A tyrosine in a surface loop, flanked by a second tyrosine and an arginine, is the landmark of this site on the beta subunit of a C-deglycosylation enzyme from Alphaproteobacteria. Our binder is a nanobody of 121 residues. Every structure and every change in binding described here is computed, and none is measured.

The target sequence: MMDNKMICTEQFENVVEEGKAVGFSFLGRLPYYRGLGLSMVEDIQVSVDGEQIAREDVRFSVRGKTYTLDEMETVYDDRWNFGEKATIIALKEGGLTPGKHKIEFAVRMRVSYLPFVPTTKDTKELDLAA

The starting nanobody: EVQLVESGGGLVQPGGSLRLSCAASGRTDSIVMNGWFRQAPGKGRELVASIFVFIGVEYYPDSVEGRFTISRDNAKRMVYLQMNSLRAEDTAVYYCAAVVDFYGDPPSLYWGQGTQVTVSS

This is the structural model for those sequences.
Amino acid sequence: MMDNKMICTEQFENVVEEGKAVGFSFLGRLPYYRGLGLSMVEDIQVSVDGEQIAREDVRFSVRGKTYTLDEMETVYDDRWNFGEKATIIALKEGGLTPGKHKIEFAVRMRVSYLPFVPTTKDTKELDLAA
Amino acid sequence: EVQLVESGGGLVQPGGSLRLSCAASGRTDSIVMNGWFRQAPGKGRELVASIFVFIGVEYYPDSVEGRFTISRDNAKRMVYLQMNSLRAEDTAVYYCAAVVDFYGDPPSLYWGQGTQVTVSS
């Protein structure tokens, strides 16, 4: 049974490059009833503790490949598969402090067969381990 | 082959509440998404709530978030929109919508006939 939540509670962690925290990541569940081509992901919005992460600071990663949101717009040969969790990366200098953080996560999708842009949202308090 | 019939519209004072209902009939077991839209005079039809049937994820635009709630009763083939803290700008015709997907054809979108909501002193 699939949970109606998009934000996963496991693998909420800082992203470290060359020993320095450069942001944080969490797992996001596919927010659509079928798989999406990556070019169908119009926008991903992330907020932490009420602070919205700039679009250019969000990254999307599946199966070892990481994209900026602008790069995803032209990825016609890869997919966010049904049932697949993606790593959502938010660049934020210094990462997050250990403890509880409120994450807001929204995905906006472009689908040609609908007369509107589907958007899905989730909000969850996650606990960053020390 | 899905028919949708809205009900529950009416006149309400600012700050009041209404609950809209949408009865679905026909081949409803392939509905993958339900939504509520509204259209004010001279404006386009805009989404005010959606829900994906299998994953249960809901969406609301900022203009109604915290005030409107979509829900489903699958056994009764009903979709609801609970509207609280109504404002004059919520005045519109409200439409129920369903997306039907058989996975071998393009998804189909079905609309109800609409129900009027008027928020006025």
């Amino acid at each position: 049974m699939m949970d109606n939540k998009m934000i996963c509670t496991e693998q909420f962690e800082n992203v470290v490059e060359e020993g320095k925290a450069v942001g944080f990541s969490f797992l996001g569940r596919l927010p659509y009833y079928r798989g999406l081509g990556l070019s169908m992901v119009e926008d991903i919005q992330v907020s932490v503790d009420g602070e919205q992460i700039a679009r250019e600071d969000v990254r999307f990663s599946v199966r070892g490949k990481t994209y900026t949101l602008d790069e995803m717009e032209t990825v016609y040969d890869d997919r966010w598969n049904f049932g697949e969790k993606a790593t959502i990366i938010a660049l934020k200098e210094g990462g997050l402090t250990p403890g509880k953080h409120k994450i807001e996560f929204a995905v906006r999708m472009r689908v040609s067969y609908l007369p509107f842009v589907p958007t899905t949202k989730d909000t969850k308090e996650l606990d960053l381990a020390a | 082959e899905v028919q949708l019939v809205e009900s529950g519209g009416g006149l309400v004072q600012p700050g009041g509440s209404l609950r809209l209902s949408c009865a679905a009939s026909g081949r409803t077991d392939s509905i993958v998404m339900n939504g509520w839209f509204r259209q004010a005079p001279g404006k386009g039809r805009e989404l005010v709530a959606s829900i994906f049937v299998f994953i249960g994820v809901e969406y609301y635009p900022d203009s109604v978030e915290g005030r409107f709630t979509i829900s489903r009763d699958n056994a009764k083939r009903m979709v609801y929109l609970q509207m609280n803290s109504l404002r004059a700008e919520d005045t519109a015709v409200y439409y129920c919508a369903a997306v039907v997907d058989f996975y071998g054809d393009p998804p189909s979108l079905y609309w109800g006939q609409g129900t009027q909501v008027t928020v006025s002193s």

Numbering runs sequentially along each chain, without an antibody scheme. The landmark is target Tyr33, touched by binder Val32 in CDR1, Phe52 in CDR2, and Asp101 and Tyr103 in CDR3. Binder Asp101 also forms a salt bridge with target Arg34. A second, hydrophobic target loop, Tyr113 to Phe116, meets binder Met33, Phe37, Leu47, Val99, Pro107 and Leu109. All replacements are in the binder, and each variant is built on the parent sequence, meaning the best design so far.

With isoleucine 55 to asparagine, valine 57 to isoleucine, tyrosine 103 to glycine and proline 106 to alanine, predicted binding comes out stronger than for the starting sequence. In CDR2, position 55 leaves target Pro31 and Tyr32 for a backbone hydrogen bond with target Asn4, while the larger Ile57 adds target Lys5 to Met6 and Thr120. In CDR3, Gly103 gives up target Tyr33 and Arg34, and Ala106 gains target Tyr113. No single replacement can take the credit, and all four carry forward.

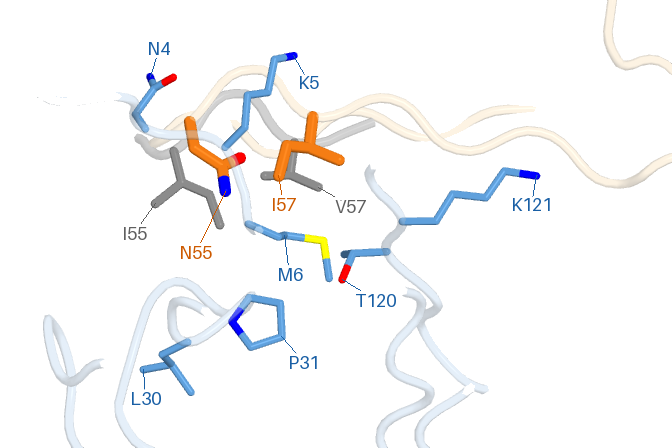
Valine 57 to isoleucine and isoleucine 55 to asparagine, with old side chains gray, new ones orange, and target residues including Asn4, Lys5 and Thr120 blue. Each close-up shows one of several predicted models, with close polar atoms joined by dashes; the text follows the consensus of the predictions, so the two can differ.

The variant with phenylalanine 52 to isoleucine and alanine 106 to isoleucine seemingly has lower predicted affinity than the parent sequence. In the parent, Phe52 lies against target Tyr32 and Thr120, and Ala106 against target Tyr113. The variant cannot be placed reliably, so a cost from losing the flat aromatic face is only an inference.

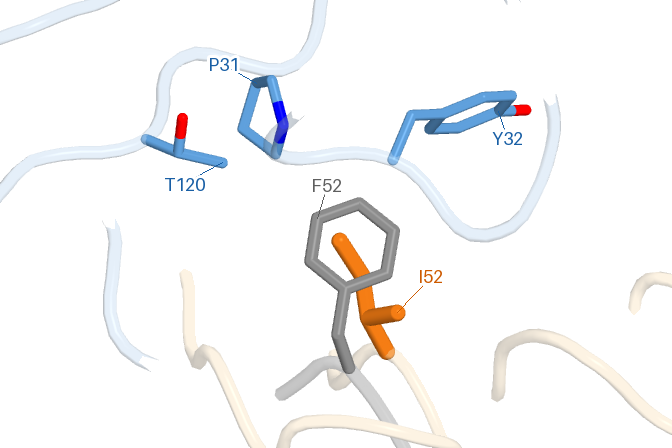
Phenylalanine 52 to isoleucine, beside target Pro31, Tyr32 and Thr120.

In terms of modelled binding, alanine 106 to tyrosine with proline 107 to leucine is a large step backward. Both original residues rest on target Tyr113, and no dependable complex emerges without them. Larger side chains may crowd this spot, or CDR3 may need the backbone restraint of proline.

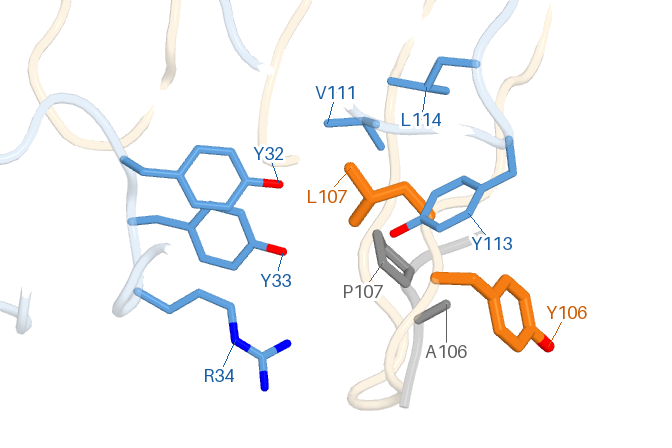
Proline 107 to leucine and alanine 106 to tyrosine, near target Tyr33, Arg34 and Tyr113.

With asparagine 55 to leucine and isoleucine 57 to valine in place, the binder is expected to bind worse. Leu55 still touches target Asn4 but loses the hydrogen bond, and Val57 trades target Lys5 and Met6 for Pro31. Target Tyr33 also loses its packing with binder Phe54 and its hydrogen bond with binder Asp101, so the cost may lie partly beyond the replaced residues.

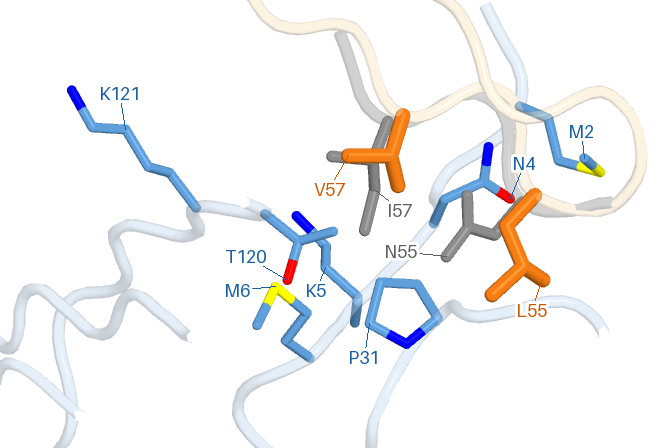
Isoleucine 57 to valine and asparagine 55 to leucine, among target Asn4, Pro31 and Thr120.

With phenylalanine 52 to tryptophan and isoleucine 57 to valine, computed binding comes out about equal to that of the parent sequence. Trp52 keeps target Tyr32, reaches Tyr33 and hydrogen-bonds to Thr120, while binder Phe54 gains target Pro31. The shorter Val57 loses target Met6. Gains and losses may cancel, and the parent stays.

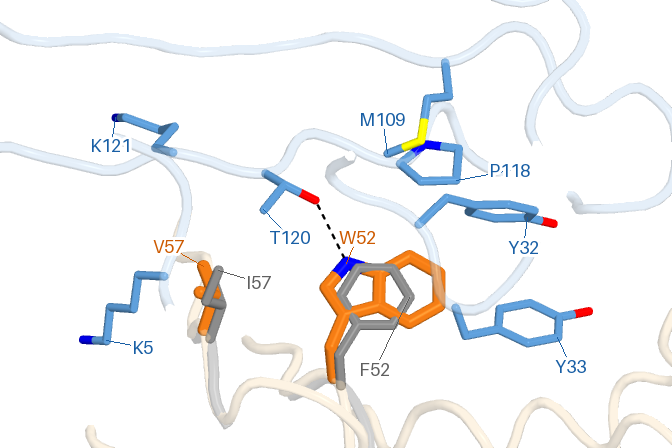
Phenylalanine 52 to tryptophan and isoleucine 57 to valine, with target Lys5, Tyr32, Tyr33 and Thr120.

Predicted affinity appears far lower after asparagine 55 to serine and leucine 109 to serine. The parent uses these positions to hold target Asn4 and Pro115, respectively. Small, polar serine is probably a poor substitute for leucine against a proline ring, but there is no trustworthy structure to check.

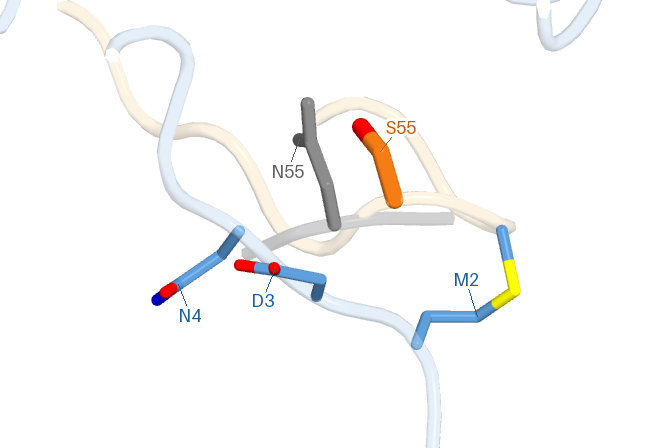
Asparagine 55 to serine, near target Met2, Asp3 and Asn4.

Combining phenylalanine 52 to tyrosine, phenylalanine 54 to leucine, glycine 104 to serine and alanine 106 to phenylalanine is a major setback for predicted binding. In the parent, the two phenylalanines between them cover target Tyr32, Tyr33, Phe82 and Thr120, while Gly104 grazes target Arg34 and Ala106 meets target Tyr113. The new arrangement is uncertain, and the four effects cannot be separated.

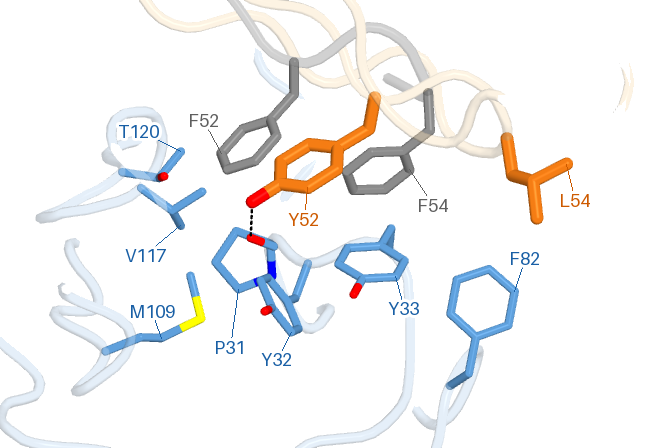
Phenylalanine 52 to tyrosine and phenylalanine 54 to leucine, beside target Tyr32, Tyr33 and Phe82.

Given phenylalanine 54 to arginine and isoleucine 57 to valine, the modelled binder plausibly holds the target less well. Its position on the target is unresolved. Val57 has already appeared in a neutral variant, so suspicion leans toward placing a charge where Phe54 meets three aromatic rings of the target.

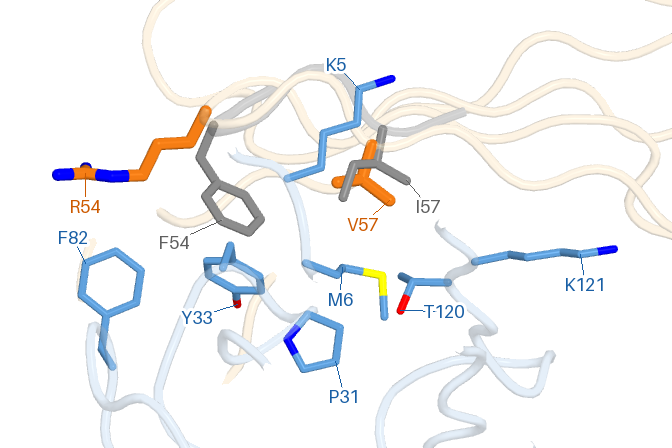
Isoleucine 57 to valine and phenylalanine 54 to arginine, near target Met6, Tyr33, Phe82 and Thr120.

With phenylalanine 52 to tryptophan and valine 99 to tryptophan, predicted binding comes out stronger. Trp52 now spans both target loops, touching Tyr32, Tyr33 and Leu114. Where Val99 reaches only target Leu114, Trp99 also lies against target Tyr113 and hydrogen-bonds to its backbone. The binder shifts, so that target Phe116 loses binder Met33 and Phe37 but gains Tyr59, and binder Leu47 picks up target Pro115. Broad indole rings seem to suit this largely nonpolar surface, and both join the parent sequence.

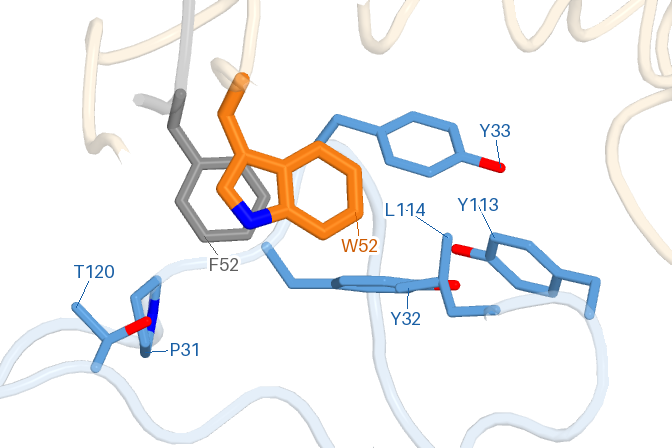
Phenylalanine 52 to tryptophan, with target Tyr32, Tyr33, Tyr113 and Leu114.

The variant carrying methionine 33 to aspartate, phenylalanine 54 to tyrosine, tyrosine 59 to methionine and proline 107 to valine seemingly has much lower computed affinity. In the parent, Phe54 covers target Pro31 through Tyr33, and the other three meet target Leu114, Phe116 and Tyr113. A carboxylate beside leucine could be costly, although no reliable geometry supports any one explanation.

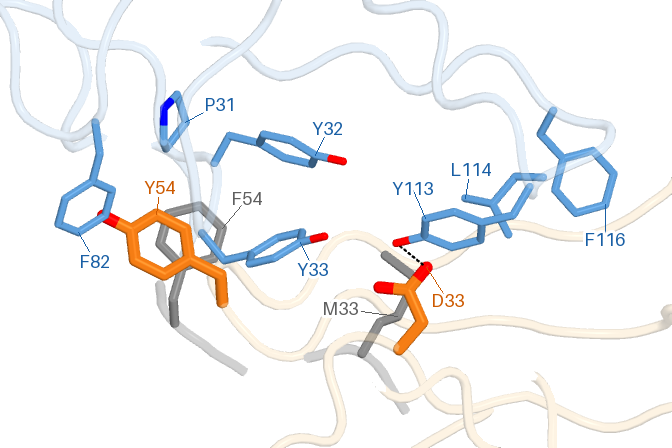
Phenylalanine 54 to tyrosine and methionine 33 to aspartate, among target Tyr32, Tyr33, Leu114 and Phe116.

For predicted binding, tryptophan 99 to valine with aspartate 101 to tyrosine is a step backward. Val99 keeps target Leu114 but loses Tyr113. Tyr101 touches target Tyr33 and Arg34 and hydrogen-bonds to the arginine, yet a neutral ring cannot supply the salt bridge, and the hydrogen bond to target Tyr33 disappears too. The binder shifts, and Trp52 leaves target Leu114. Either replacement could be responsible.

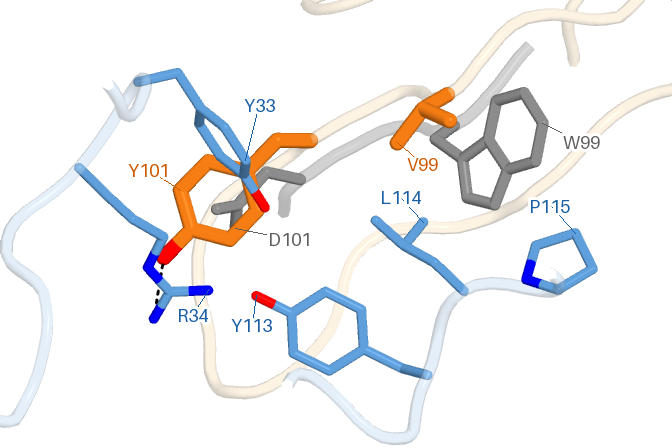
Aspartate 101 to tyrosine and tryptophan 99 to valine, beside target Tyr33, Arg34, Tyr113 and Leu114.

With asparagine 34 to aspartate and glycine 104 to tyrosine in place, the binder is expected to bind better. The contacts do not explain this: neither new residue touches the target steadily, and the backbone hydrogen bond between Gly104 and target Arg34 is lost. Both replacements enter the parent sequence.

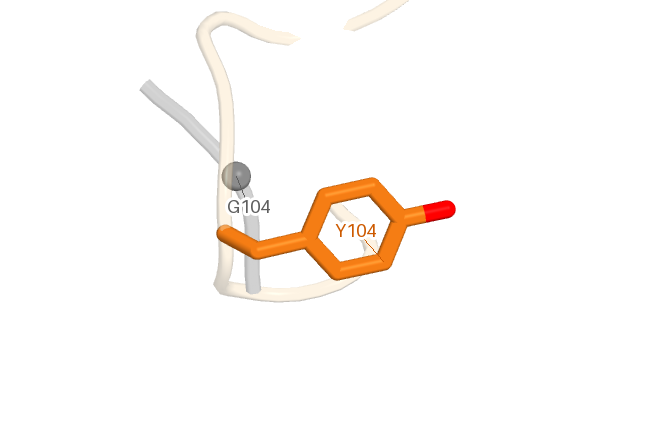
Glycine 104 to tyrosine, with no target residue near enough to draw.

With aspartate 34 to asparagine, phenylalanine 54 to leucine, asparagine 55 to methionine and isoleucine 57 to valine, modelled binding comes out far weaker. The parent's Asn55 now touches target Met2, its Ile57 target Asp3 and Thr120, and its Phe54 target Pro31 through Tyr33. Disturbing all three may undermine CDR2, but the variant's contacts are unknown.

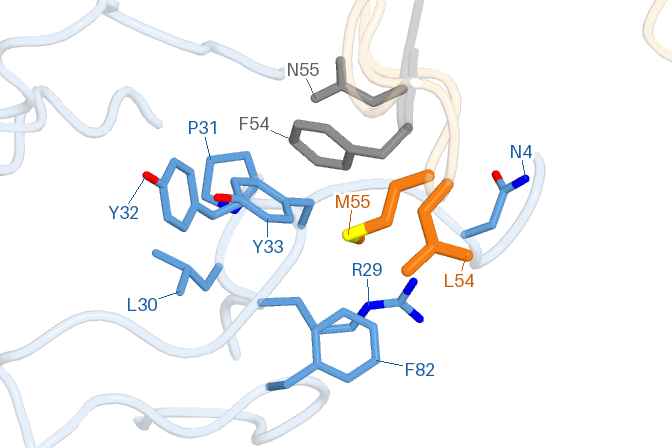
Asparagine 55 to methionine and phenylalanine 54 to leucine, near target Asn4, Pro31, Tyr32 and Tyr33.

After methionine 33 to leucine and proline 107 to leucine, predicted affinity appears far lower, and no clear binding arrangement emerges. The parent's Met33 lies against target Leu114 and Phe116, and its Pro107 against target Tyr113. Both replacements remain nonpolar, which suggests that shape or backbone restraint matters as well as hydrophobicity.

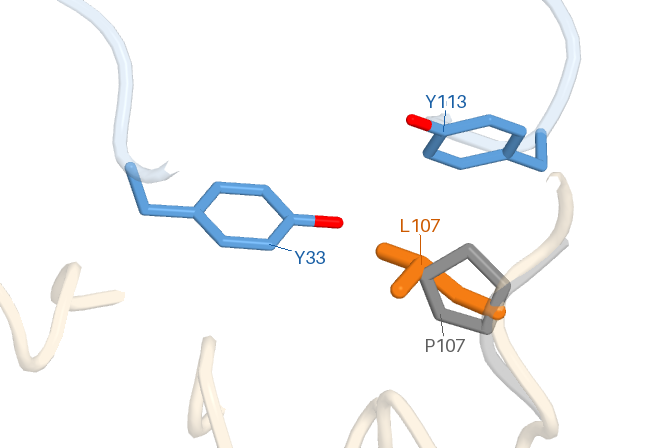
Proline 107 to leucine, beside target Tyr33 and Tyr113.

In terms of computed binding, the set of methionine 33 to leucine, phenylalanine 54 to isoleucine, asparagine 55 to glycine and tryptophan 99 to valine is a large loss. It removes one ring from the target's Tyr33 loop and another from its Tyr113 loop. That may loosen the hold on both, though the complex is too uncertain to tell.

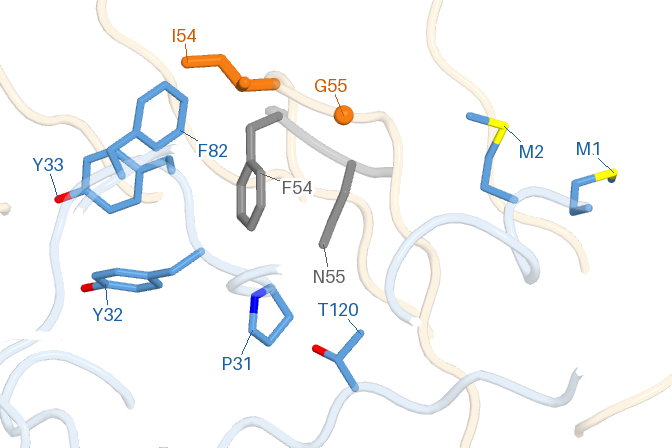
Phenylalanine 54 to isoleucine and asparagine 55 to glycine, with target Met2, Pro31, Tyr32 and Tyr33.

With phenylalanine 54 to glutamine and glycine 103 to arginine, the binder is expected to bind much worse, and it finds no convincing placement. Glutamine puts a polar amide where a ring covers target Pro31 through Tyr33. Arginine adds positive charge where Gly103 brushes target Arg34, so repulsion may contribute.

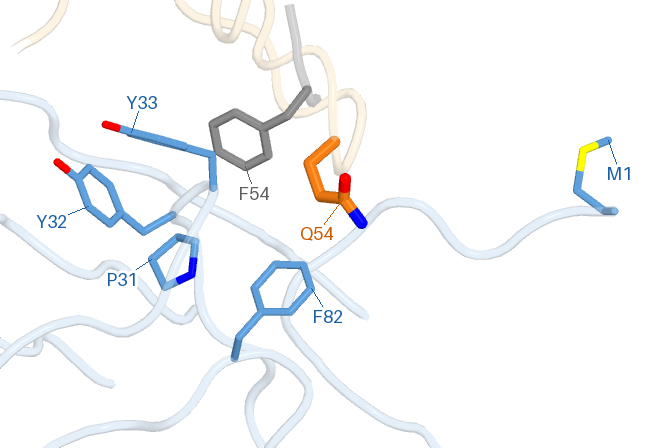
Phenylalanine 54 to glutamine, among target Pro31, Tyr32, Tyr33 and Phe82.

With tryptophan 99 to valine and alanine 106 to isoleucine, predicted binding comes out far weaker. Position 99 again loses both its packing and its hydrogen bond with target Tyr113. As the binder shifts, its Met33, Leu47 and Trp52 lose target Leu114, Pro115 and Tyr113, respectively. New contacts, including Ile106 against target Tyr113 and a hydrogen bond from Trp52 to target Thr120, apparently fail to compensate.

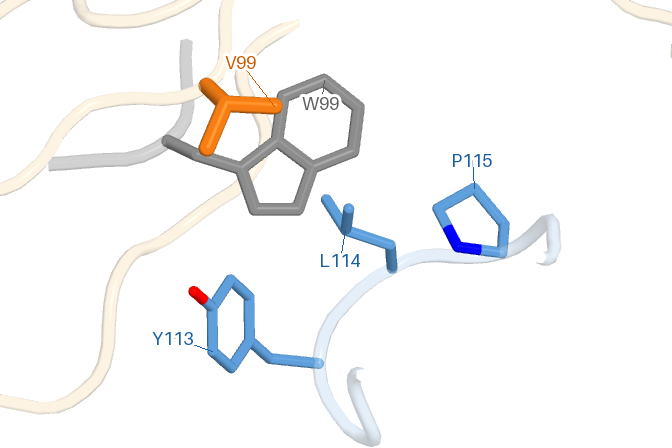
Tryptophan 99 to valine, beside target Tyr113, Leu114 and Pro115.

The best design overall is therefore the variant that introduces Asp34 and Tyr104, on top of Trp52, Asn55, Ile57, Trp99, Gly103 and Ala106. It is predicted to bind far better than the start, with moderate confidence in the modelled interface.

Its sequence: EVQLVESGGGLVQPGGSLRLSCAASGRTDSIVMDGWFRQAPGKGRELVASIWVFNGIEYYPDSVEGRFTISRDNAKRMVYLQMNSLRAEDTAVYYCAAWVDFGYDAPSLYWGQGTQVTVSS

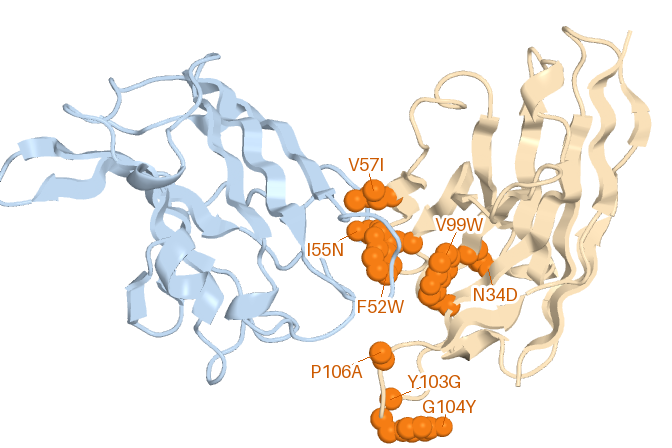
The whole final complex, with the target pale blue, the binder pale orange and side chains that differ from the start as orange spheres.

The predictions favor a binder that covers both target loops with aromatic side chains: Phe54 on target Pro31 through Tyr33, Trp99 on target Tyr113 and Leu114, and Trp52 bridging the two. Around these, binder Met33, Leu47, Tyr59 and Pro107 supply nonpolar surface for target Tyr113 through Phe116. Binder Asp101 provides a carboxylate for target Tyr33 and Arg34, while Asn55 and Ile57 reach the target's amino terminus. Binder Asp34 and Tyr104 are favored as a pair, for reasons the contacts leave open.

The predictions disfavor every variant that replaces binder Phe54, Met33 or Pro107, returns Trp99 to valine, replaces Asn55 or enlarges Ala106. Those changes always come with others, so they are cautions, and none is an isolated effect. Above all, the predictions favor keeping rings against the target's tyrosines and avoiding charged or small polar side chains on its hydrophobic patches.